# Tuning a minibinder against an SCP2 sterol-binding domain

The target is an SCP2 sterol-binding domain-containing protein from Myxococcota, and the sequence used here may be one domain of it.

Target sequence: MSDVPETPKDFFTQYIPSRFEAMKSAFAGKTSAGSMVFRVSGAGEWTLTLEAGELVVSEGQKDDVIIQVTVSEDDFTPIFVQAALQQEDEPIKPEQQVMAFKAITVDEERAKLVRGIAGSVAFVVSDDEKVHKLVITPGAAKPNLDAPDCRLECSMNDFLDMQTGKQNPMQLAMGGKIKIVGNAQIPMALSGVFV

The site is mostly helical and largely nonpolar, taking in the target's Met170, Met174, Ile180, Met188, Ala189, Gly192, Val193 and Val195. It also includes the polar Asn168, Gln171 and Gln185, and a charged cluster of Asp107, Glu109 and Arg110.

The binder is a 90-residue minibinder that begins without a reliably predicted position on the target.

Starting sequence: MSVREKFEELLDYVGPDDENKKTLMEIFFSYMKKTMKKSEELLEKFEERFDEFTEEVKSSGKSKEEAKDDLVDFLMDFTKNEIHPYLDNQ

Co-folded model of the target and the binder:
């Protein structure tokens, strides 16, 4: 039976912490250099940090943001819930980190590099006849949701491979599985920091 | 020959199939070099391993597509295994 909740609140406040517990030993003693913010338009926003090896989830945004992730309420389920359902069938190995946890595990130097990246990147993800969008904005700058500086166009399967840590944008782009439209420096800098 | 020049020479040899892919590789290398400049030891280690990698690629008989994939893997592995641990220990 799947325990993946379908509401954003339960997903970020219950499910994500339970997934973190399965990987907790990989983060022993770590305290994040900043936070990661998830926004679901129309439903809310949640901030993730590490405090002495423990995941802390709070409502709203903190000031020390490294990465902001924004998705519409309609795109939440196909992007987050479907990825989680696929991951439940795969054991988590110590060397694997889901993308959601990589941003809060970087050191202060890499966090500073990420905060210096200007612009927003949209993943434009195709699933049969439907297209879904997730926008990533480094640092605390206002997300550019309507006209992101770069679009990463890919299939849902390739997006899930990246989100689960099986591939990163550089690997997918060089394999021809991601089409990069716009300022490629943004996603490439992010790939270099999180690889 | 500088590390940048060695990288550009090998990149030309493996011949990415379009300019967009070549530009992506150059952007990624620029990220690596920006960090490697902070440590003479790290830069020297990269240069030694990159020289060995280049010799293996040119002597292997591999197709250019295989060599290109190997180059991507080399850069990513060095970043993960050498650059990021260096940053973690600052």
């Amino acid at each position: 039976m799947s325990d993946v909740p379908e509401t954003p609140k339960d997903f970020f406040t219950q499910y994500i912490p339970s997934r973190f517990e399965a990987m907790k030993s990989a983060f022993a003693g770590k305290t994040s250099a900043g936070s990661m913010v998830f926004r679901v338009s129309g439903a809310g926003e949640w901030t993730l940090t590490l405090e002495a090896g423990e995941l802390v989830v709070s409502e709203g945004q903190k000031d020390d943001v490294i990465i902001q992730v924004t998705v519409s309420e309609d795109d939440f389920t196909p992007i987050f819930v479907q990825a989680a359902l696929q991951q439940e069938d795969e054991p988590i190995k110590p060397e694997q980190q889901v993308m959601a946890f990589k941003a809060i595990t970087v050191d202060e130097e890499r966090a500073k590099l990420v905060r210096g990246i200007a612009g927003s990147v949209a993943f434009v993800v195709s699933d049969d006849e439907k297209v879904h969008k997730l926008v990533i904005t480094p640092g605390a700058a206002k997300p550019n949701l309507d006209a992101p500086d770069c679009r990463l166009e890919c299939s849902m399967n390739d997006f899930l491979d990246m989100q689960t840590g099986k591939q990163n944008p550089m690997q997918l782009a060089m394999g021809g599985k991601i089409k990069i439209v716009g300022n490629a420096q943004i996603p490439m800098a992010l790939s270099g920091v999180f690889v | 020959m500088s590390v940048r020049e060695k990288f550009e020479e090998l990149l030309d040899y493996v011949g990415p199939d379009d300019e967009n892919k070549k530009t992506l590789m150059e952007i990624f290398f620029s990220y690596m070099k920006k960090t490697m400049k902070k440590s003479e030891e790290l830069l020297e280690k990269f240069e030694e391993r990159f020289d060995e990698f280049t010799e293996e690629v040119k002597s292997s008989g591999k197709s250019k597509e295989e060599a290109k994939d190997d180059l991507v893997d080399f850069l990513m592995d060095f970043t993960k295994n050498e650059i990021h641990p260096y940053l973690d220990n600052q």

All structures and outcomes here are computed, not measured, with each effect coming from a comparison of predicted interfaces. Each mutant is made from, and compared with, the current lead, meaning the best design so far.

## 1. Phe28 to Tyr

The Phe28 to Tyr mutant is predicted to bind more strongly than the starting design. The binder now takes a definite pose, in which Tyr28, on helix 2, rests against the target's Met170 and Gly192.

Tyrosine keeps the aromatic ring, a good partner for a flexible methionine and for the backbone that glycine leaves exposed. The added hydroxyl has no identified hydrogen bond, so the contacts do not explain its advantage. Tyr28 is carried forward.

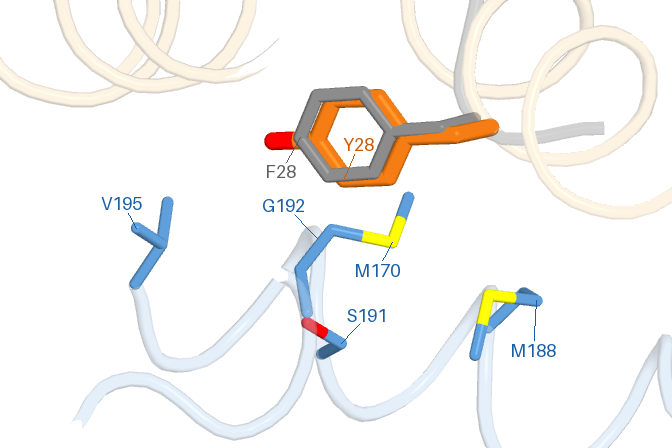
Phe28 to Tyr, with the old side chain in gray, the new one in orange, and target residues Met170, Met188, Ser191, Gly192 and Val195 in blue. Here and below, any dashes link polar atoms that lie close in one sampled model; the text goes by what most predictions agree on, which may be fewer bonds.

## 2. Val72 to Ala

If Val72 becomes Ala, the current lead is expected to remain the better binder. On helix 4, valine touches the target's Met170 and Gln171, whereas alanine reaches only Met170. Trimming the branched side chain probably loosens the fit, and Val72 stays.

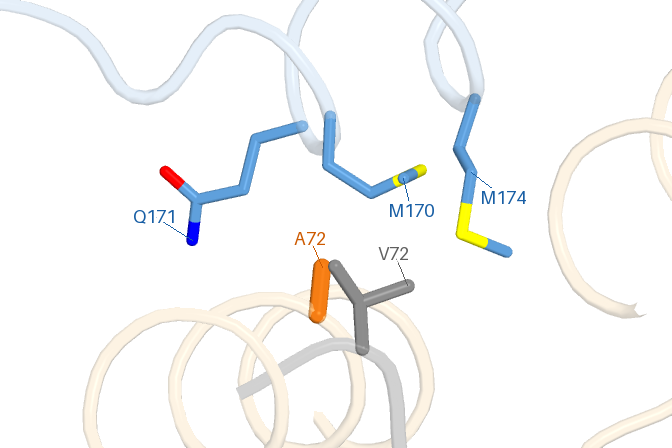
Val72 to Ala, beside the target's Met170, Gln171 and Met174.

## 3. Asp88 to Lys

For Asp88 to Lys, the prediction is this: it binds the target better. Asp88, on helix 4, forms a salt bridge with the target's Arg110 but also sits near the target's negative Asp107. Lysine gives up the bridge, removes that repulsion and lies against Asp107.

Elsewhere, binder Tyr31 gains a hydrogen bond to the backbone of target Val193, and binder Thr79 meets target Gly192. Binder Lys38 loses its salt bridge to target Glu109, and binder Met76 leaves target Asn168. The gain may owe as much to these adjustments as to the charge itself. Lys88 joins the current lead.

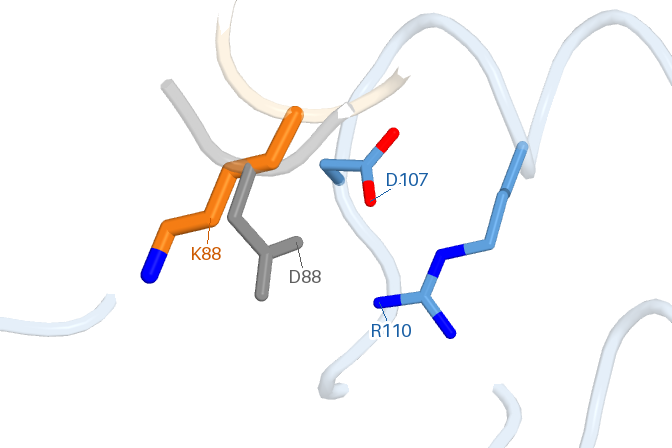
Asp88 to Lys, with the target's Asp107 and Arg110.

## 4. Tyr31 to Phe

With Tyr31 changed to Phe, modelled engagement of the target strengthens. Both rings, projecting from helix 2, cover the target's Ala189, Gly192 and Val193, but phenylalanine cannot make the hydrogen bond to the Val193 backbone.

A hydrogen bond is not automatically a net gain, because a hydroxyl must shed water to enter an interface. On this nonpolar patch, that cost may exceed the return. Phe31 is kept.

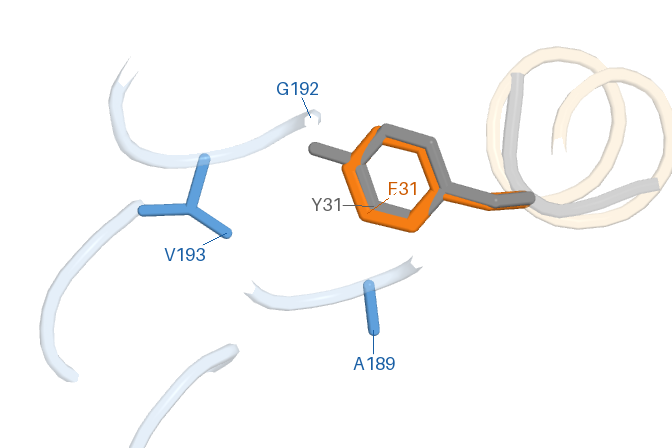
Tyr31 to Phe, beside the target's Ala189, Gly192 and Val193.

## 5. His84 to Tyr

The His84 to Tyr mutant is predicted to bind far more weakly than the current lead. His84, on helix 4, hydrogen-bonds to the target's Arg110 and to the backbone of its Gly192 and Val193, while leaning on Arg110 and Val195. Tyrosine touches the target's Leu113, Gly192 and Val195 but makes none of those bonds.

The binder shifts. Its Val72 gains target Met174, but Tyr28 and Phe31 both lose target Gly192, and Phe31 also loses target Val193. Histidine's compact ring, with its two nitrogens, seems to provide a bonding geometry that tyrosine cannot copy. His84 stays.

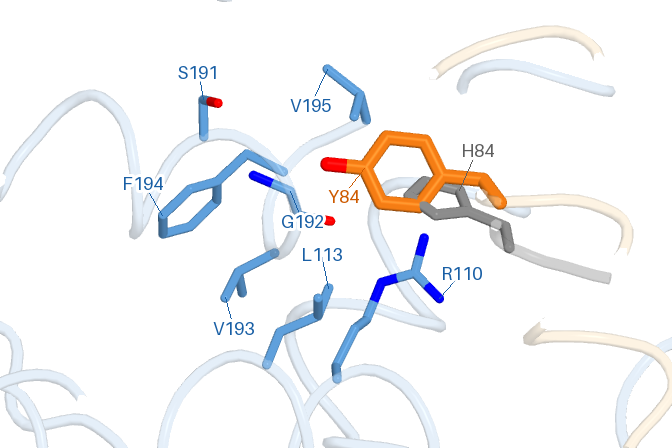
His84 to Tyr, among target residues including Arg110, Leu113, Gly192, Val193 and Val195.

## 6. Leu87 to Lys

If Leu87 becomes Lys, the current lead is expected to be the better binder by a wide margin. Leu87, on helix 4, lies against the target's Glu109 and Arg110, and the mutant cannot be placed reliably.

Charged residues have hydrocarbon stems that a leucine can pack against. Lysine might pair with Glu109, but it also brings a positive charge toward Arg110 and probably fits those stems less well. Leu87 is retained.

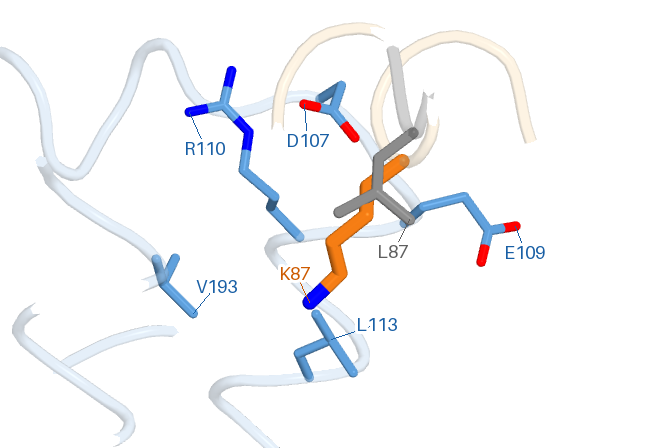
Leu87 to Lys, laid onto the earlier design's pose, near target residues including Glu109 and Arg110.

## 7. Lys21 to Glu

The forecast for Lys21 to Glu is simple: it binds about as well as the current lead. Lys21, on helix 2, touches the target's Met174 and hydrogen-bonds to its backbone. Glutamate keeps the touch and loses the bond, suggesting that neither the bond nor the positive charge contributes much. The mutation is not adopted.

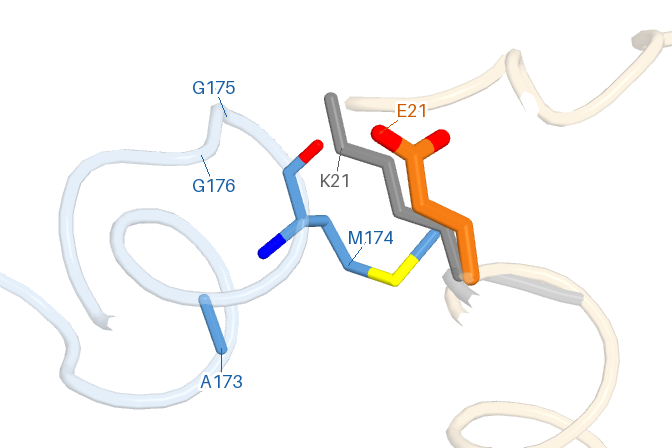
Lys21 to Glu, beside the target's Ala173, Met174, Gly175 and Gly176.

## 8. Leu24 to Asp and Lys80 to Trp

With Leu24 changed to Asp and Lys80 to Trp, predicted engagement falls sharply. In the current lead, Leu24 on helix 2 contacts target Ile180, and Lys80 on helix 4 contacts target Val195. The double mutant has no dependable pose.

Burying aspartate's charge against isoleucine would be costly, and a bulky tryptophan could crowd its neighbours. Neither mutation is tested alone, so the blame cannot be assigned. Both are dropped.

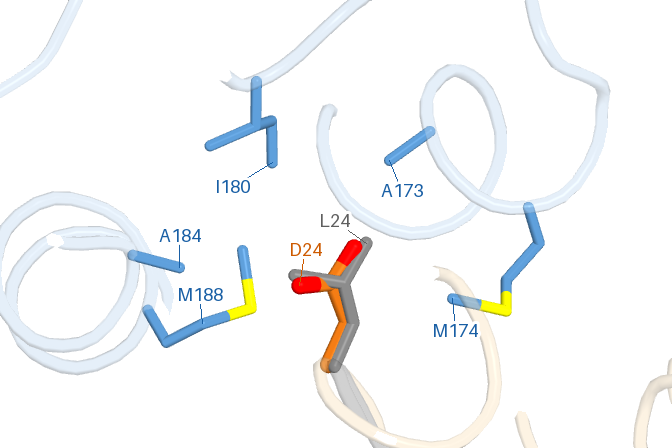
Leu24 to Asp, laid onto the earlier design's pose, near target residues including Ile180, Ala184 and Met188.

## 9. Lys88 to Asp

The Lys88 to Asp mutant is predicted to bind on par with the current lead. Lysine's contact with target Asp107 gives way to the original arrangement, a salt bridge to target Arg110 alongside a like charge at Asp107.

This reverses mutant 3, now with Phe31 present, without the loss one might expect. Lysine's earlier advantage may depend on the rest of the interface, and the local contacts do not settle it. Lys88 stays.

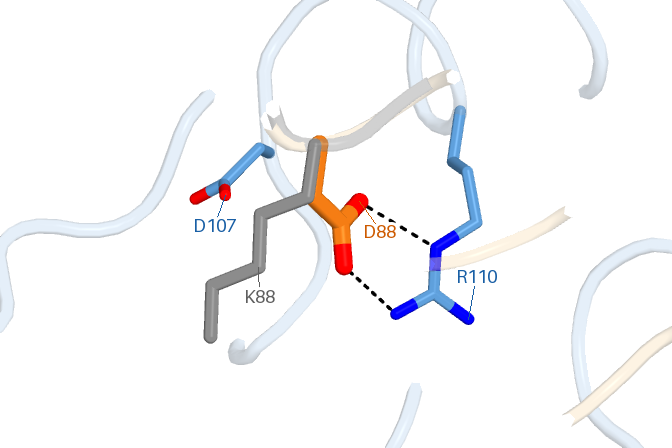
Lys88 to Asp, with the target's Asp107 and Arg110.

## 10. Lys21 to Arg

If Lys21 becomes Arg, the current lead is expected to remain much the better binder. Arginine keeps both the packing and the backbone hydrogen bond with target Met174, and extends to the target's Gly175 and Gly176. The pose moves, bringing binder Val72 onto target Met174 and taking binder Phe31 off target Val193.

Since glutamate is tolerated here, size is a likelier culprit than charge. The broad guanidinium group may gain local contacts at the expense of the overall fit. Lys21 is retained.

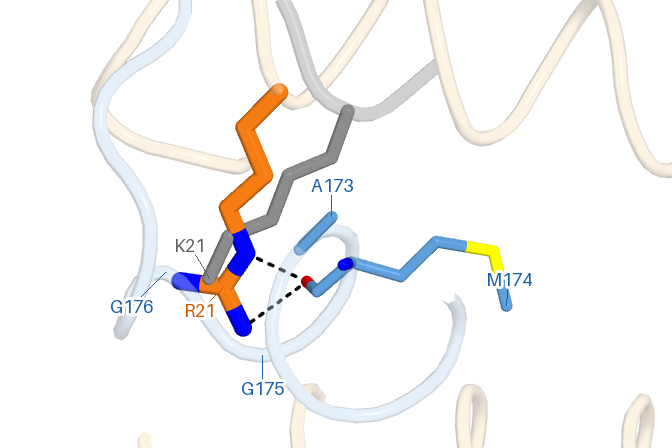
Lys21 to Arg, beside the target's Ala173, Met174, Gly175 and Gly176.

## 11. Lys38 to Arg and Lys68 to Trp

For Lys38 to Arg together with Lys68 to Trp, the prediction is this: it binds far worse. Position 38, on helix 2, has no lasting target contact with either side chain. On helix 4, Lys68 only grazes target Met174, while tryptophan settles against it.

The binder repositions. Its Phe31 gains target Gln185 but loses target Gly192 and Val193, its His84 meets target Glu109, and its Leu87 backbone hydrogen-bonds to target Lys112. The tryptophan may drive the movement, although the two mutations cannot be separated. Neither is kept.

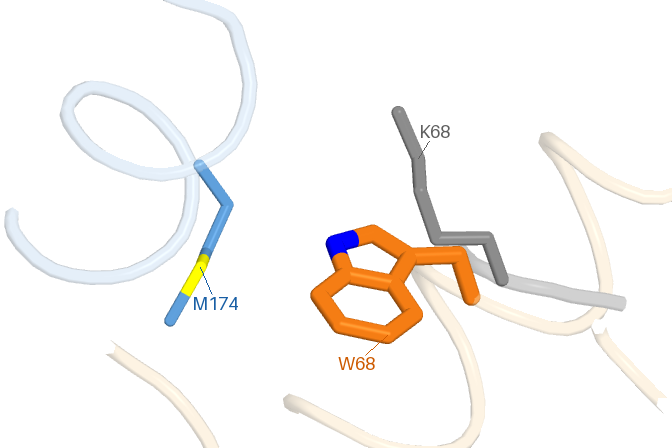
Lys68 to Trp, next to the target's Met174.

## 12. Phe31 to His

With Phe31 changed to His, modelled engagement drops steeply. Phenylalanine covers the target's Ala189, Gly192 and Val193, whereas the histidine mutant finds no convincing pose. Histidine is aromatic too, but smaller and more polar, which probably suits this patch poorly. Phe31 stays.

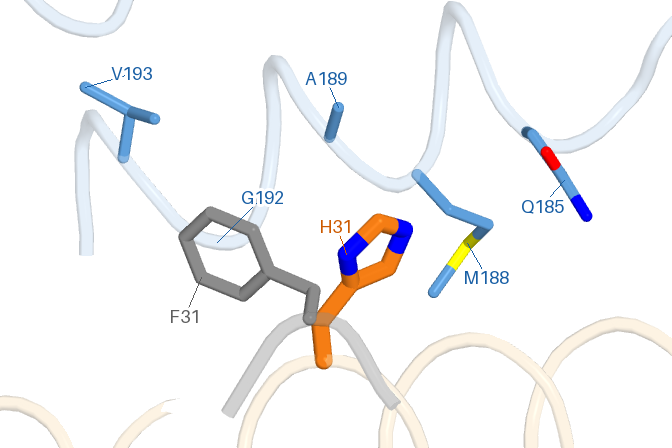
Phe31 to His, among the target's Gln185, Met188, Ala189, Gly192 and Val193.

## 13. Phe31 to Gln

The Phe31 to Gln mutant is predicted to bind much more weakly than the current lead. In an altered pose, glutamine hydrogen-bonds to the target's Gln185 and still touches its Ala189, but no longer covers its Gly192 or Val193.

Taken with tyrosine and histidine, this suggests that position 31 needs a large nonpolar face more than a hydrogen bond. Phe31 is again retained.

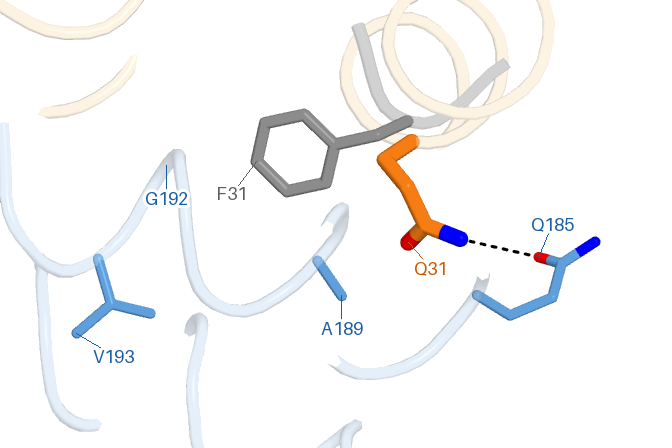
Phe31 to Gln, beside the target's Gln185, Ala189, Gly192 and Val193.

## 14. Asp69 to Asn and Met76 to Gln

If Asp69 becomes Asn and Met76 becomes Gln, the current lead is expected to be outperformed. Both positions are on helix 4. Asp69 has no consistent partner, while Asn69 rests on target Gln171 and hydrogen-bonds to it through the binder's backbone. Met76 touches the target's Met170 and Val195, while Gln76 keeps Val195 and trades Met170 for a hydrogen bond to target Asn168. Binder Tyr28 also gains target Ser191.

Neutral amides plausibly suit this stretch, where the target presents amides of its own, but neither mutation can be credited alone. Both are carried forward.

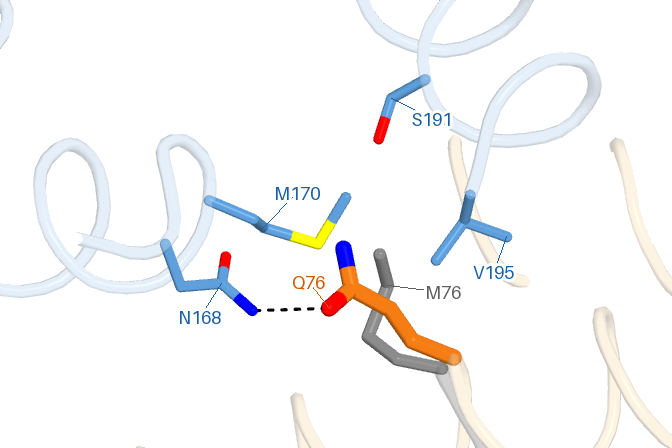
Met76 to Gln, with the target's Asn168, Met170, Ser191 and Val195.

## 15. Pro16 to Met

The forecast for Pro16 to Met is this: it binds far worse than the current lead. Pro16 sits in a binder loop against target Met174, and the mutant has no trustworthy placement. Proline restricts the backbone, so a flexible methionine may unsettle the loop even though it is also nonpolar. Pro16 stays.

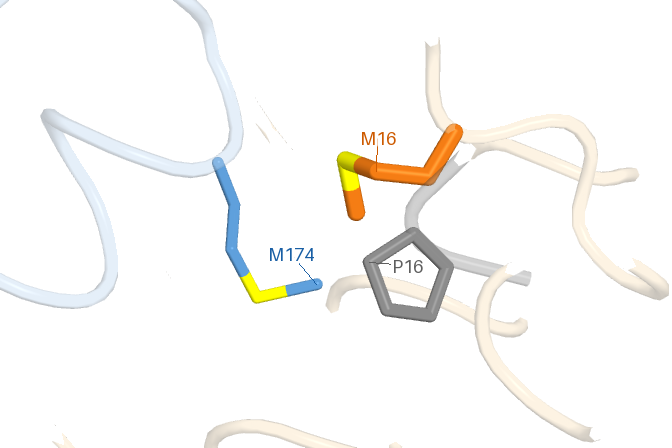
Pro16 to Met, next to the target's Met174.

## The final design and what the target wants

The best design overall is mutant 14, which carries Phe28 to Tyr, Tyr31 to Phe, Asp69 to Asn, Met76 to Gln and Asp88 to Lys. It has a confidently modelled interface and is predicted to bind far better than the start.

Final sequence: MSVREKFEELLDYVGPDDENKKTLMEIYFSFMKKTMKKSEELLEKFEERFDEFTEEVKSSGKSKEEAKNDLVDFLQDFTKNEIHPYLKNQ

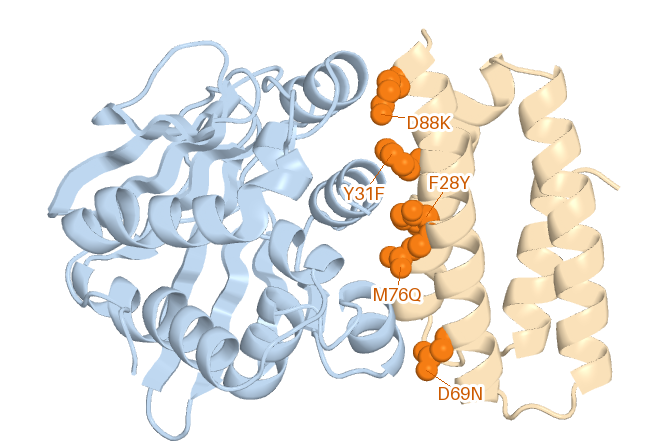
The final complex, with the target in pale blue, the binder in pale orange and the side chains that differ from the start as orange spheres.

The predictions favor an interface carried by binder helices 2 and 4. On helix 2, they favor tyrosine at 28 against the target's Met170, Ser191 and Gly192, and phenylalanine at 31 over its Gly192 and Val193. Binder Leu24, Met25 and Ile27 extend the nonpolar face, though none is tested alone, and proline is preferred to methionine at loop position 16.

On helix 4, they favor valine over alanine at 72, histidine at 84 to bond with target Arg110 and the target backbone, and leucine over lysine at 87. The amides at 69 and 76 are favored as a pair. Either charge appears acceptable at binder positions 21 and 88 once Phe31 is present.

The predictions argue against smaller polar residues at 31, tyrosine at 84 and arginine at 21. Aspartate at 24 and tryptophan at 68 or 80 are suspect, although each is seen only in a double mutant. Above all, they disfavor new contacts that come with pulling the binder's Phe31 away from the target's Gly192 or Val193.